The target is a phage tail assembly protein from Desulfurobacteriaceae.

Target sequence: MEKEITLPVSKQKVKVKALTGAQVAQLPFDLELEVNKAAKEGRFLHPEHQAQIAKVLGFNPEELHYLDMRAVVDAVIGLTLVPDFLERSSEPPASSQSSQRS

Starting binder sequence: SREEVSRILESLQELISEGSEEAEAKADDTVDGYLDEVLGDLKELIAMFDEVAVKALEQLPGPESIALGKRVSRVEDRMAERYKERAAAAQ

Modelled complex:
Amino acid sequence: MEKEITLPVSKQKVKVKALTGAQVAQLPFDLELEVNKAAKEGRFLHPEHQAQIAKVLGFNPEELHYLDMRAVVDAVIGLTLVPDFLERSSEPPASSQSSQRS
Amino acid sequence: SREEVSRILESLQELISEGSEEAEAKADDTVDGYLDEVLGDLKELIAMFDEVAVKALEQLPGPESIALGKRVSRVEDRMAERYKERAAAAQ
């Protein structure tokens, strides 16, 4: 799944997609834990955590405007932490030729 | 009292833009005063502050915006920490 966003300061269009499991494992912090903690407190991820995500995505966090970095990271988190319930309900598992299990 | 909240948020924006130790100490005092004066939901407080901070951030070039973003984050952390301290003290 790919998403295109327009960065709020640079006005550049960038394409983003969910972090892979390998990319999540590269992070020196627990992504889901820190995202949930920040959400409960009504704040954004700490800039250091955002920079680490941006780095894994191939951006240079030192040269990216803070608001552009925040927009990229927010979009990527939204794609990465999508509830599995929605994905499961959109794919029918029942097919007799596809090794059906209940 | 809406005008008071706006003045407080603008004062915080100016203090974090200065970035000095004296300004940071004043920012902490302002957060404490805001929590004392206007008891509100922590999430709403941080959202209102962030909205004001974004306007200041938009006017800065990249490297300066990173430095200010870190200061904004410290103020937001202080708001969350202060709220937890008050919740614990109320028990």

All structures and binding outcomes described here are computed predictions, with no experimental measurement behind them.

The first step changes binder lysine 43 to methionine and aspartate 50 to asparagine in helix 3, and isoleucine 66 to valine in helix 4. Lys43 hydrogen-bonds to the backbone of target Ala39 and touches Gly42, Asp50 meets target Phe44 and forms a salt bridge with Arg70, and Ile66 rests against target Tyr66. Predicted binding is much weaker, and the starting design remains the incumbent. The variant cannot be placed reliably on the target, and the loss cannot be assigned to any one change.

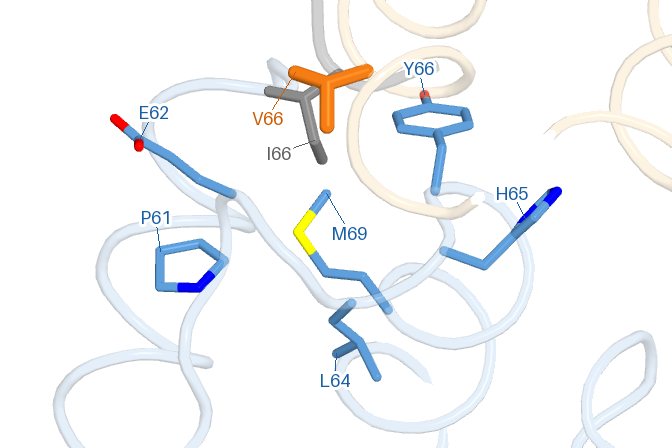
Isoleucine 66 (gray) to valine (orange), with target residues in blue, including Pro61, His65, Tyr66 and Met69. Throughout, dashed lines are the polar contacts of just the one model drawn; the text goes by what most predictions agree on, which may be fewer bonds.

The second step changes leucine 60 to methionine in the loop after helix 3, where the binder's backbone hydrogen-bonds to target His65. The change is predicted to be severely damaging. Met60 keeps that bond, but binder Lys43 and Ile46 lose their packing against target Gly42 and Arg43, respectively. The branched leucine may help set the loop's shape and thereby position the helix.

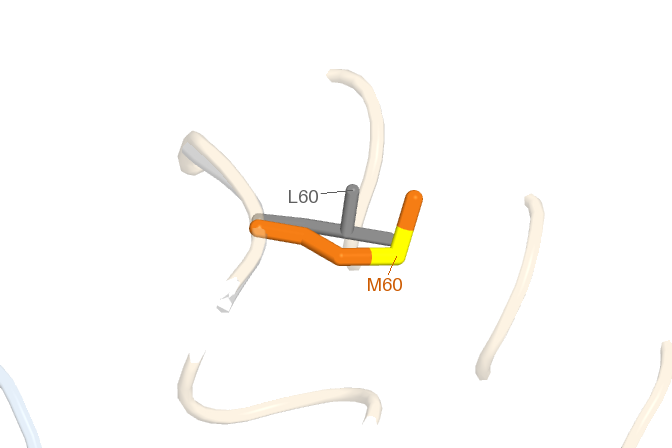
Leucine 60 to methionine, with no target residue close enough to show.

Next, isoleucine 8 is changed to arginine in helix 1, at a position without steady target contact. Predicted binding is stronger, and this variant becomes the incumbent. Arg8 has no lasting contact with the target either, so any benefit is presumably indirect, perhaps through the binder's charge or helix arrangement.

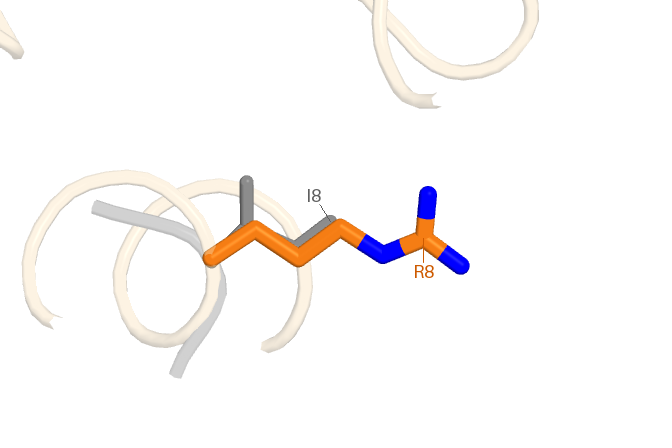
Isoleucine 8 to arginine, with the earlier binder overlaid on the new pose and no target residue nearby.

The fourth step changes glutamine 13 to methionine, also in helix 1 and also without a regular partner on the target. This is predicted to be advantageous, and Met13 is carried forward with Arg8. The methionine gains no steady target contact, so the contacts leave the improvement unexplained.

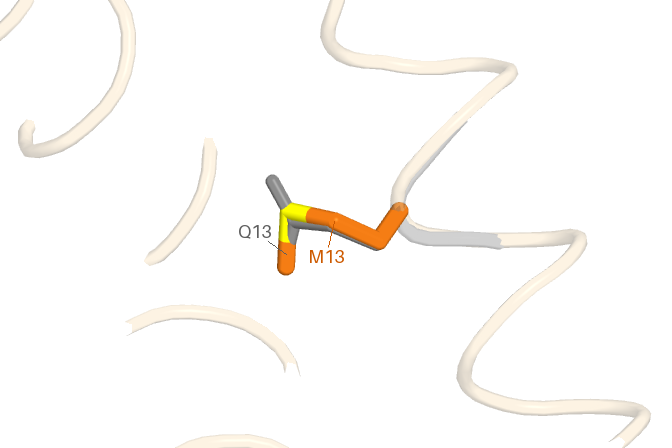
Glutamine 13 to methionine, with no target residue in range.

In the fifth step, serine 65 is changed to aspartate in helix 4. Binder Ser65 lies against target His65 and hydrogen-bonds to the backbone of target Tyr66. The result is far weaker predicted binding, and serine stays. No dependable bound arrangement emerges. A larger, charged group may fit poorly so near the target backbone, and a carboxylate cannot donate a hydrogen bond as a hydroxyl can.

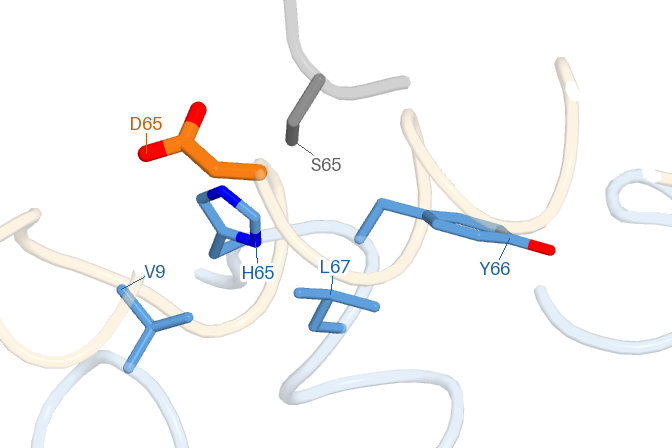
Serine 65 to aspartate, overlaid on the earlier pose beside target Val9, His65, Tyr66 and Leu67.

The sixth step changes aspartate 50 to tyrosine in helix 3, replacing the salt-bridge partner of target Arg70. Predicted binding is weaker than the incumbent's. Tyr50 hydrogen-bonds to Arg70 and lies against it, while binder Leu42 loses contact with target Glu41. The neutral ring apparently does not make up for the lost pairing of charges.

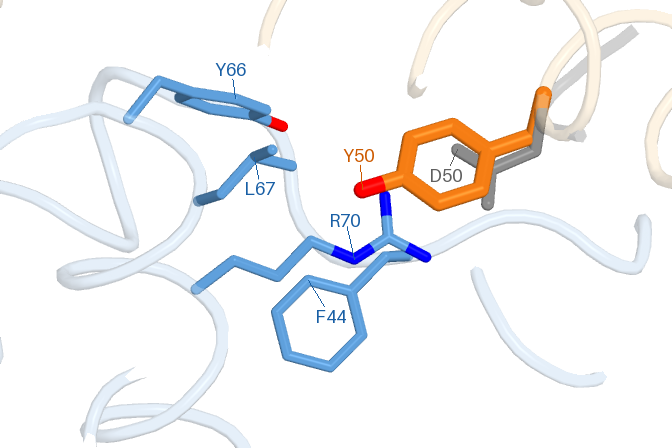
Aspartate 50 to tyrosine, with target Phe44, Tyr66, Leu67 and Arg70.

The following step changes aspartate 50 to glutamine, again opposite target Arg70. It is predicted to be damaging, so aspartate is retained. Gln50 hydrogen-bonds to Arg70 and touches target Phe44. Both neutral replacements reach the arginine yet fall short, which suggests that the negative charge matters more than hydrogen bonding alone.

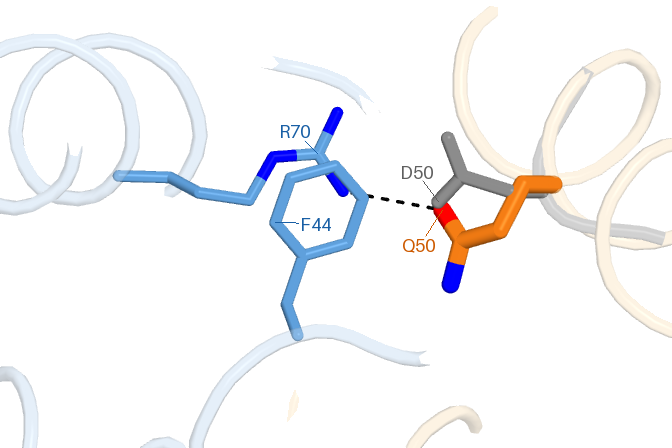
Aspartate 50 to glutamine, with target Phe44 and Arg70.

The eighth step changes serine 65 to threonine, adding a methyl group where the binder meets target His65 and the Tyr66 backbone. Predicted binding is much weaker, and the change is dropped. The variant has no well-defined position on the target. Because threonine keeps the hydroxyl, the likely problem is the bulk of its branched side chain.

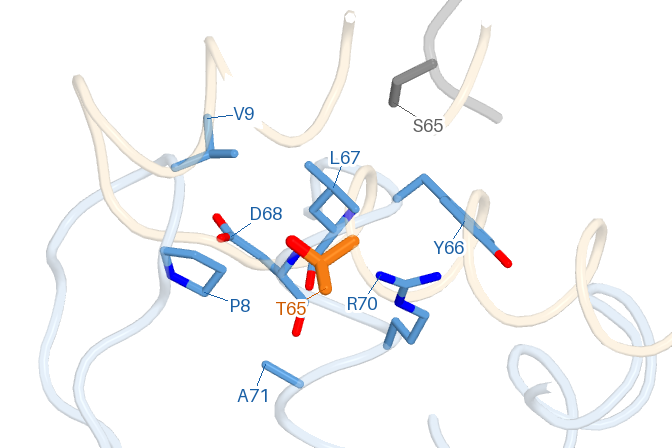
Serine 65 to threonine, superimposed on the earlier pose near target residues including Val9, Tyr66, Leu67 and Asp68.

The ninth step changes serine 65 to methionine, placing a long, nonpolar side chain at the same contact with target His65 and Tyr66. This too is predicted to be highly damaging. No reliable complex is available to inspect, but methionine lacks the hydroxyl and, like aspartate and threonine, is larger than serine. Limited room would account for all three results.

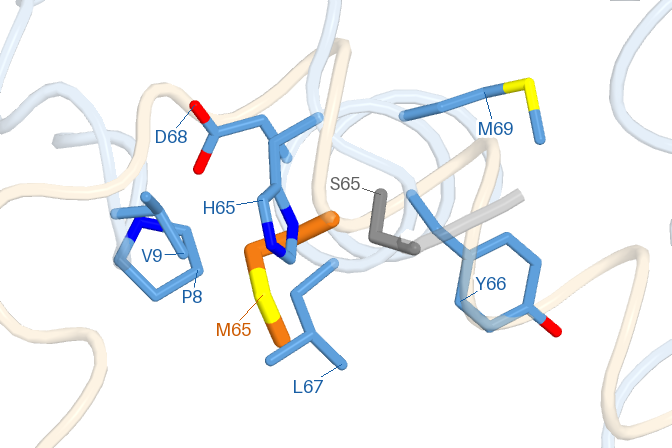
Serine 65 to methionine, overlaid on the earlier pose with target Pro8, Val9 and His65 through Met69.

The tenth step combines valine 54 to isoleucine and glutamate 58 to lysine in helix 3 with leucine 60 to isoleucine in the loop. Val54 sits against target Leu67, Glu58 only grazes target His65 and Leu67, and the Leu60 backbone bonds to His65. Together the changes make predicted binding far weaker, and none is kept. The binder's placement becomes uncertain. Crowding at Leu67, charge reversal and an altered loop are all possible causes that this step cannot separate.

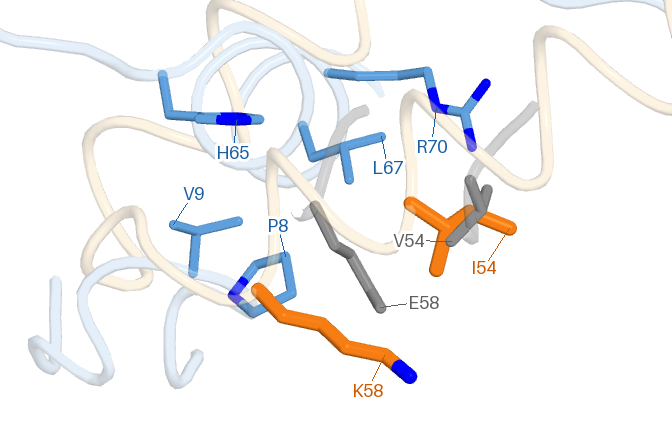
Valine 54 to isoleucine and glutamate 58 to lysine, overlaid on the earlier pose with target Pro8, Val9, His65, Leu67 and Arg70.

In the eleventh step, lysine 43 is changed to asparagine in helix 3. The incumbent's Lys43 lies along target Lys40 and Gly42. The change is predicted to be tolerated but brings no clear gain, so lysine stays. Asn43 only brushes Gly42, suggesting that neither the reach nor the positive charge of lysine is essential.

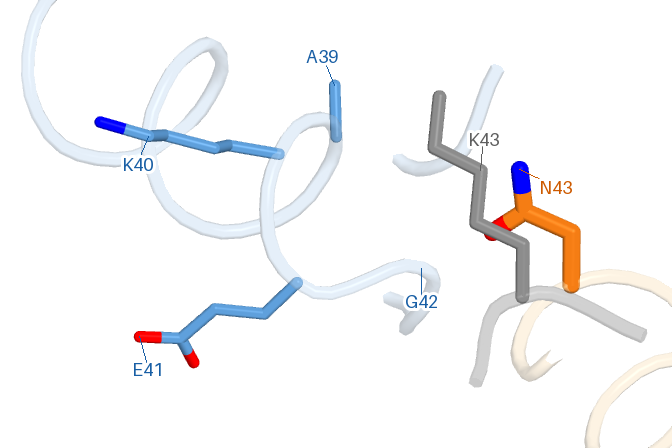
Lysine 43 to asparagine, with target Ala39, Lys40, Glu41 and Gly42.

The twelfth step changes lysine 43 to methionine, this time alone, at the same contact with target Lys40 and Gly42. Predicted binding is much weaker, and the incumbent stands. Met43 has no steady target partner, and binder Leu42 and Ile46 lose their contacts with target Glu41 and Arg43, respectively. Binder Asp77 also leaves the vicinity of the like-charged Glu41, which evidently does not compensate. Since asparagine is tolerated, the position seems to need polarity more than charge.

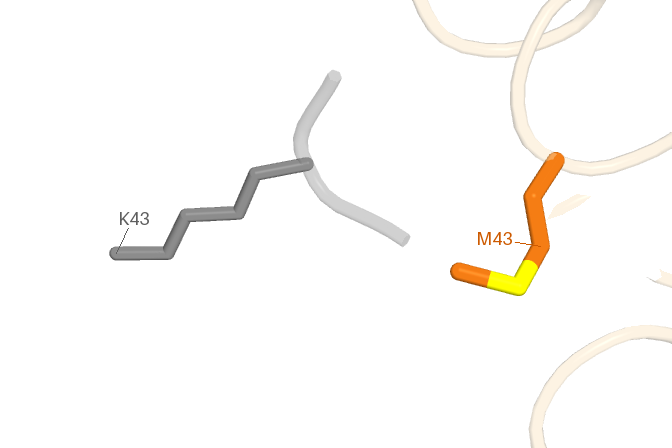
Lysine 43 to methionine, with the earlier binder overlaid on the new pose and no target residue in range.

The thirteenth step changes glutamate 58 to lysine in helix 3, along with serine 65 to methionine and glutamate 76 to glutamine in helix 4. Glu58 lightly touches target His65 and Leu67, Ser65 engages target His65 and the Tyr66 backbone, and Glu76 skims target Arg43. The combination is predicted to be severely damaging and is discarded. It yields no trustworthy bound structure. Met65 alone causes a similar loss and could suffice here, so little can be inferred about the other changes.

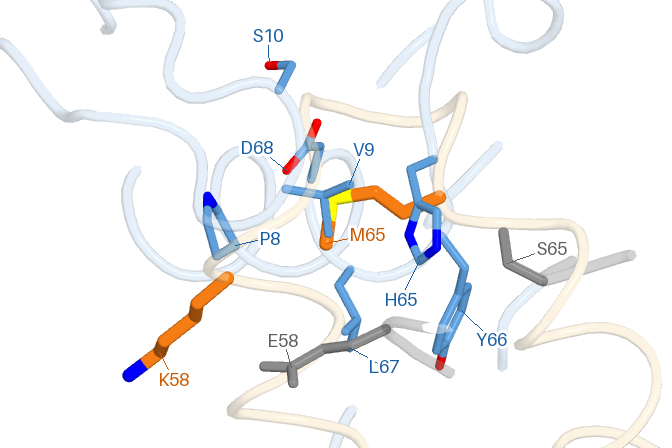
Serine 65 to methionine and glutamate 58 to lysine, superimposed on the earlier pose near target residues including Val9, His65, Tyr66 and Leu67.

The fourteenth step changes aspartate 50 to serine, shortening the helix 3 side chain that pairs with target Arg70. Predicted binding is far weaker than the incumbent's. Ser50 makes no lasting target contact, binder Leu42 parts from target Glu41, and binder Lys43 parts from target Lys40 and Gly42. Serine lacks the charge and is probably too short to reach Arg70, which may explain why it fares worse than tyrosine or glutamine.

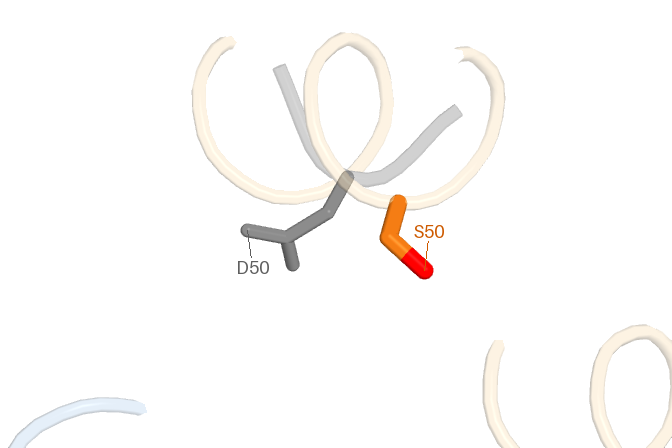
Aspartate 50 to serine, with the earlier binder superimposed on the new pose and no target residue close by.

The fifteenth step changes serine 17 to alanine in helix 1, glycine 33 to leucine in helix 2 and glutamate 44 to aspartate in helix 3. None of the original residues consistently touches the target. Predicted binding is stronger, and all three changes enter the incumbent. The new residues also lack steady target contacts, but the interface shifts elsewhere. Binder Glu58 settles against target Leu67, while target Arg43 gains a hydrogen bond from the binder's backbone at Ser73 and packing from Glu76. Binder Asp77 no longer sits near the like-charged target Glu41 or rests against His46, and binder Ala80 loses contact with Glu41. Alanine and leucine favor helices more than the residues they replace, so a steadier scaffold is plausible, although no single change can be credited.

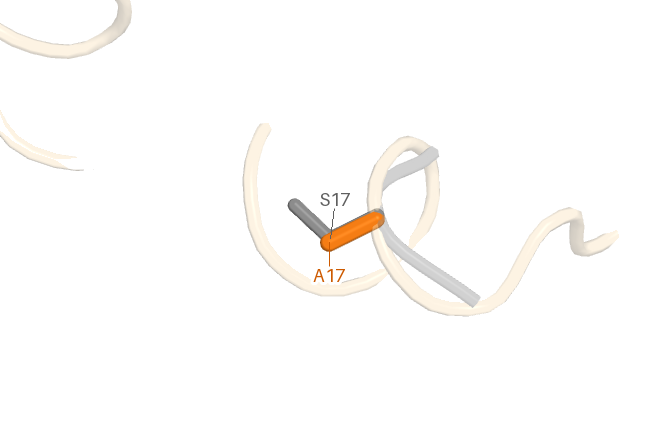
Serine 17 to alanine, with no target residue near enough to draw.

The sixteenth step changes glycine 19 to aspartate at a binder loop position without steady target contact. It is predicted to be damaging, and glycine is kept. Asp19 finds no target partner, but target Arg43 loses its hydrogen bond with binder Ser73 and its salt bridge with Glu76. Meanwhile, binder Lys43 bonds to the target Ala39 backbone, and binder Asp77 and Ala80 regain packing against target His46 and Glu41, respectively. Glycine may permit a turn that aligns the helices for engaging Arg43.

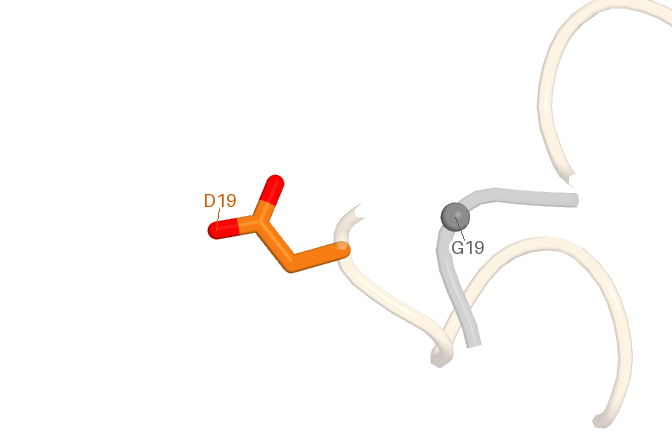
Glycine 19 to aspartate, with no target residue in view.

The seventeenth step changes lysine 43 to arginine in helix 3, where the lysine now contacts target Lys40, Glu41 and Gly42. Predicted binding is about the same, and the incumbent is retained. Binder Arg43 touches the same target residues, consistent with a position that accepts polar side chains of different shapes.

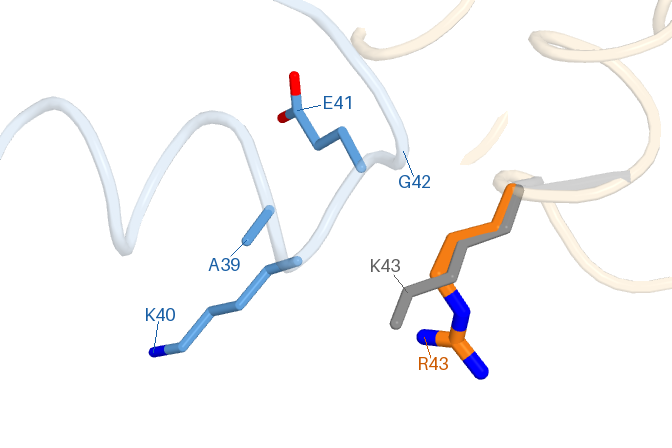
Lysine 43 to arginine, with target Ala39, Lys40, Glu41 and Gly42.

The best design overall comes from the fifteenth step and carries isoleucine 8 to arginine, glutamine 13 to methionine, serine 17 to alanine, glycine 33 to leucine and glutamate 44 to aspartate. Its predicted binding is much stronger than that of the starting design, and its interface is modelled with confidence.

Final binder sequence: SREEVSRRLESLMELIAEGSEEAEAKADDTVDLYLDEVLGDLKDLIAMFDEVAVKALEQLPGPESIALGKRVSRVEDRMAERYKERAAAAQ

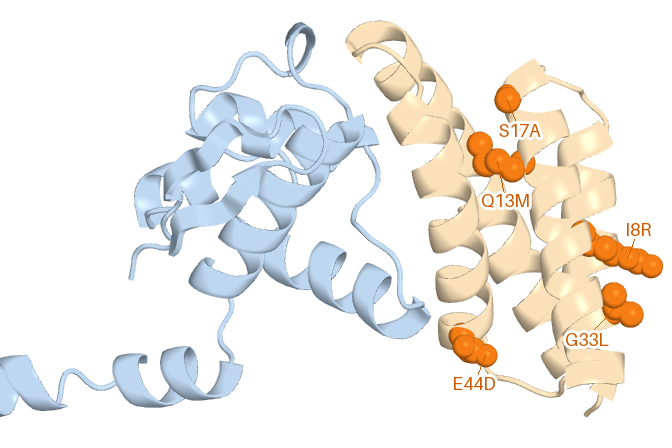
The whole final complex, with the target in pale blue, the binder in pale orange and the side chains that differ from the start as orange spheres.

The predictions favor a binder that presents helices 3 and 4 and their connecting loop to the target. Around target His65, Tyr66 and Leu67, the modelled interface uses nonpolar side chains at binder Val54, Leu57 and Ile66, packing from Glu58, and backbone hydrogen bonds from Leu57 and Leu60. The small hydroxyl side chain of binder Ser65 is preferred to every replacement tried. Complementary charges carry much of the rest: binder Asp50 pairs with target Arg70, binder Glu76 and Asp77 with target Arg43, and binder Lys84 with target Glu41. Asp77 also hydrogen-bonds to target His46, binder Lys70 and Ser73 cover target Pro47, and binder Leu42, Lys43 and Ile46 lie along target Lys40 through Arg43. Of these binder positions, only 43, 50, 60 and 65 are tested individually.

The predictions favor a polar residue at binder position 43, whether lysine, arginine or asparagine, and disfavor methionine at 43 or 60, a neutral residue at 50, a side chain larger than serine at 65, and aspartate in place of Gly19. Every retained change lies at a position without steady target contact, so the computed results favor preserving this binding face while refining the scaffold around it.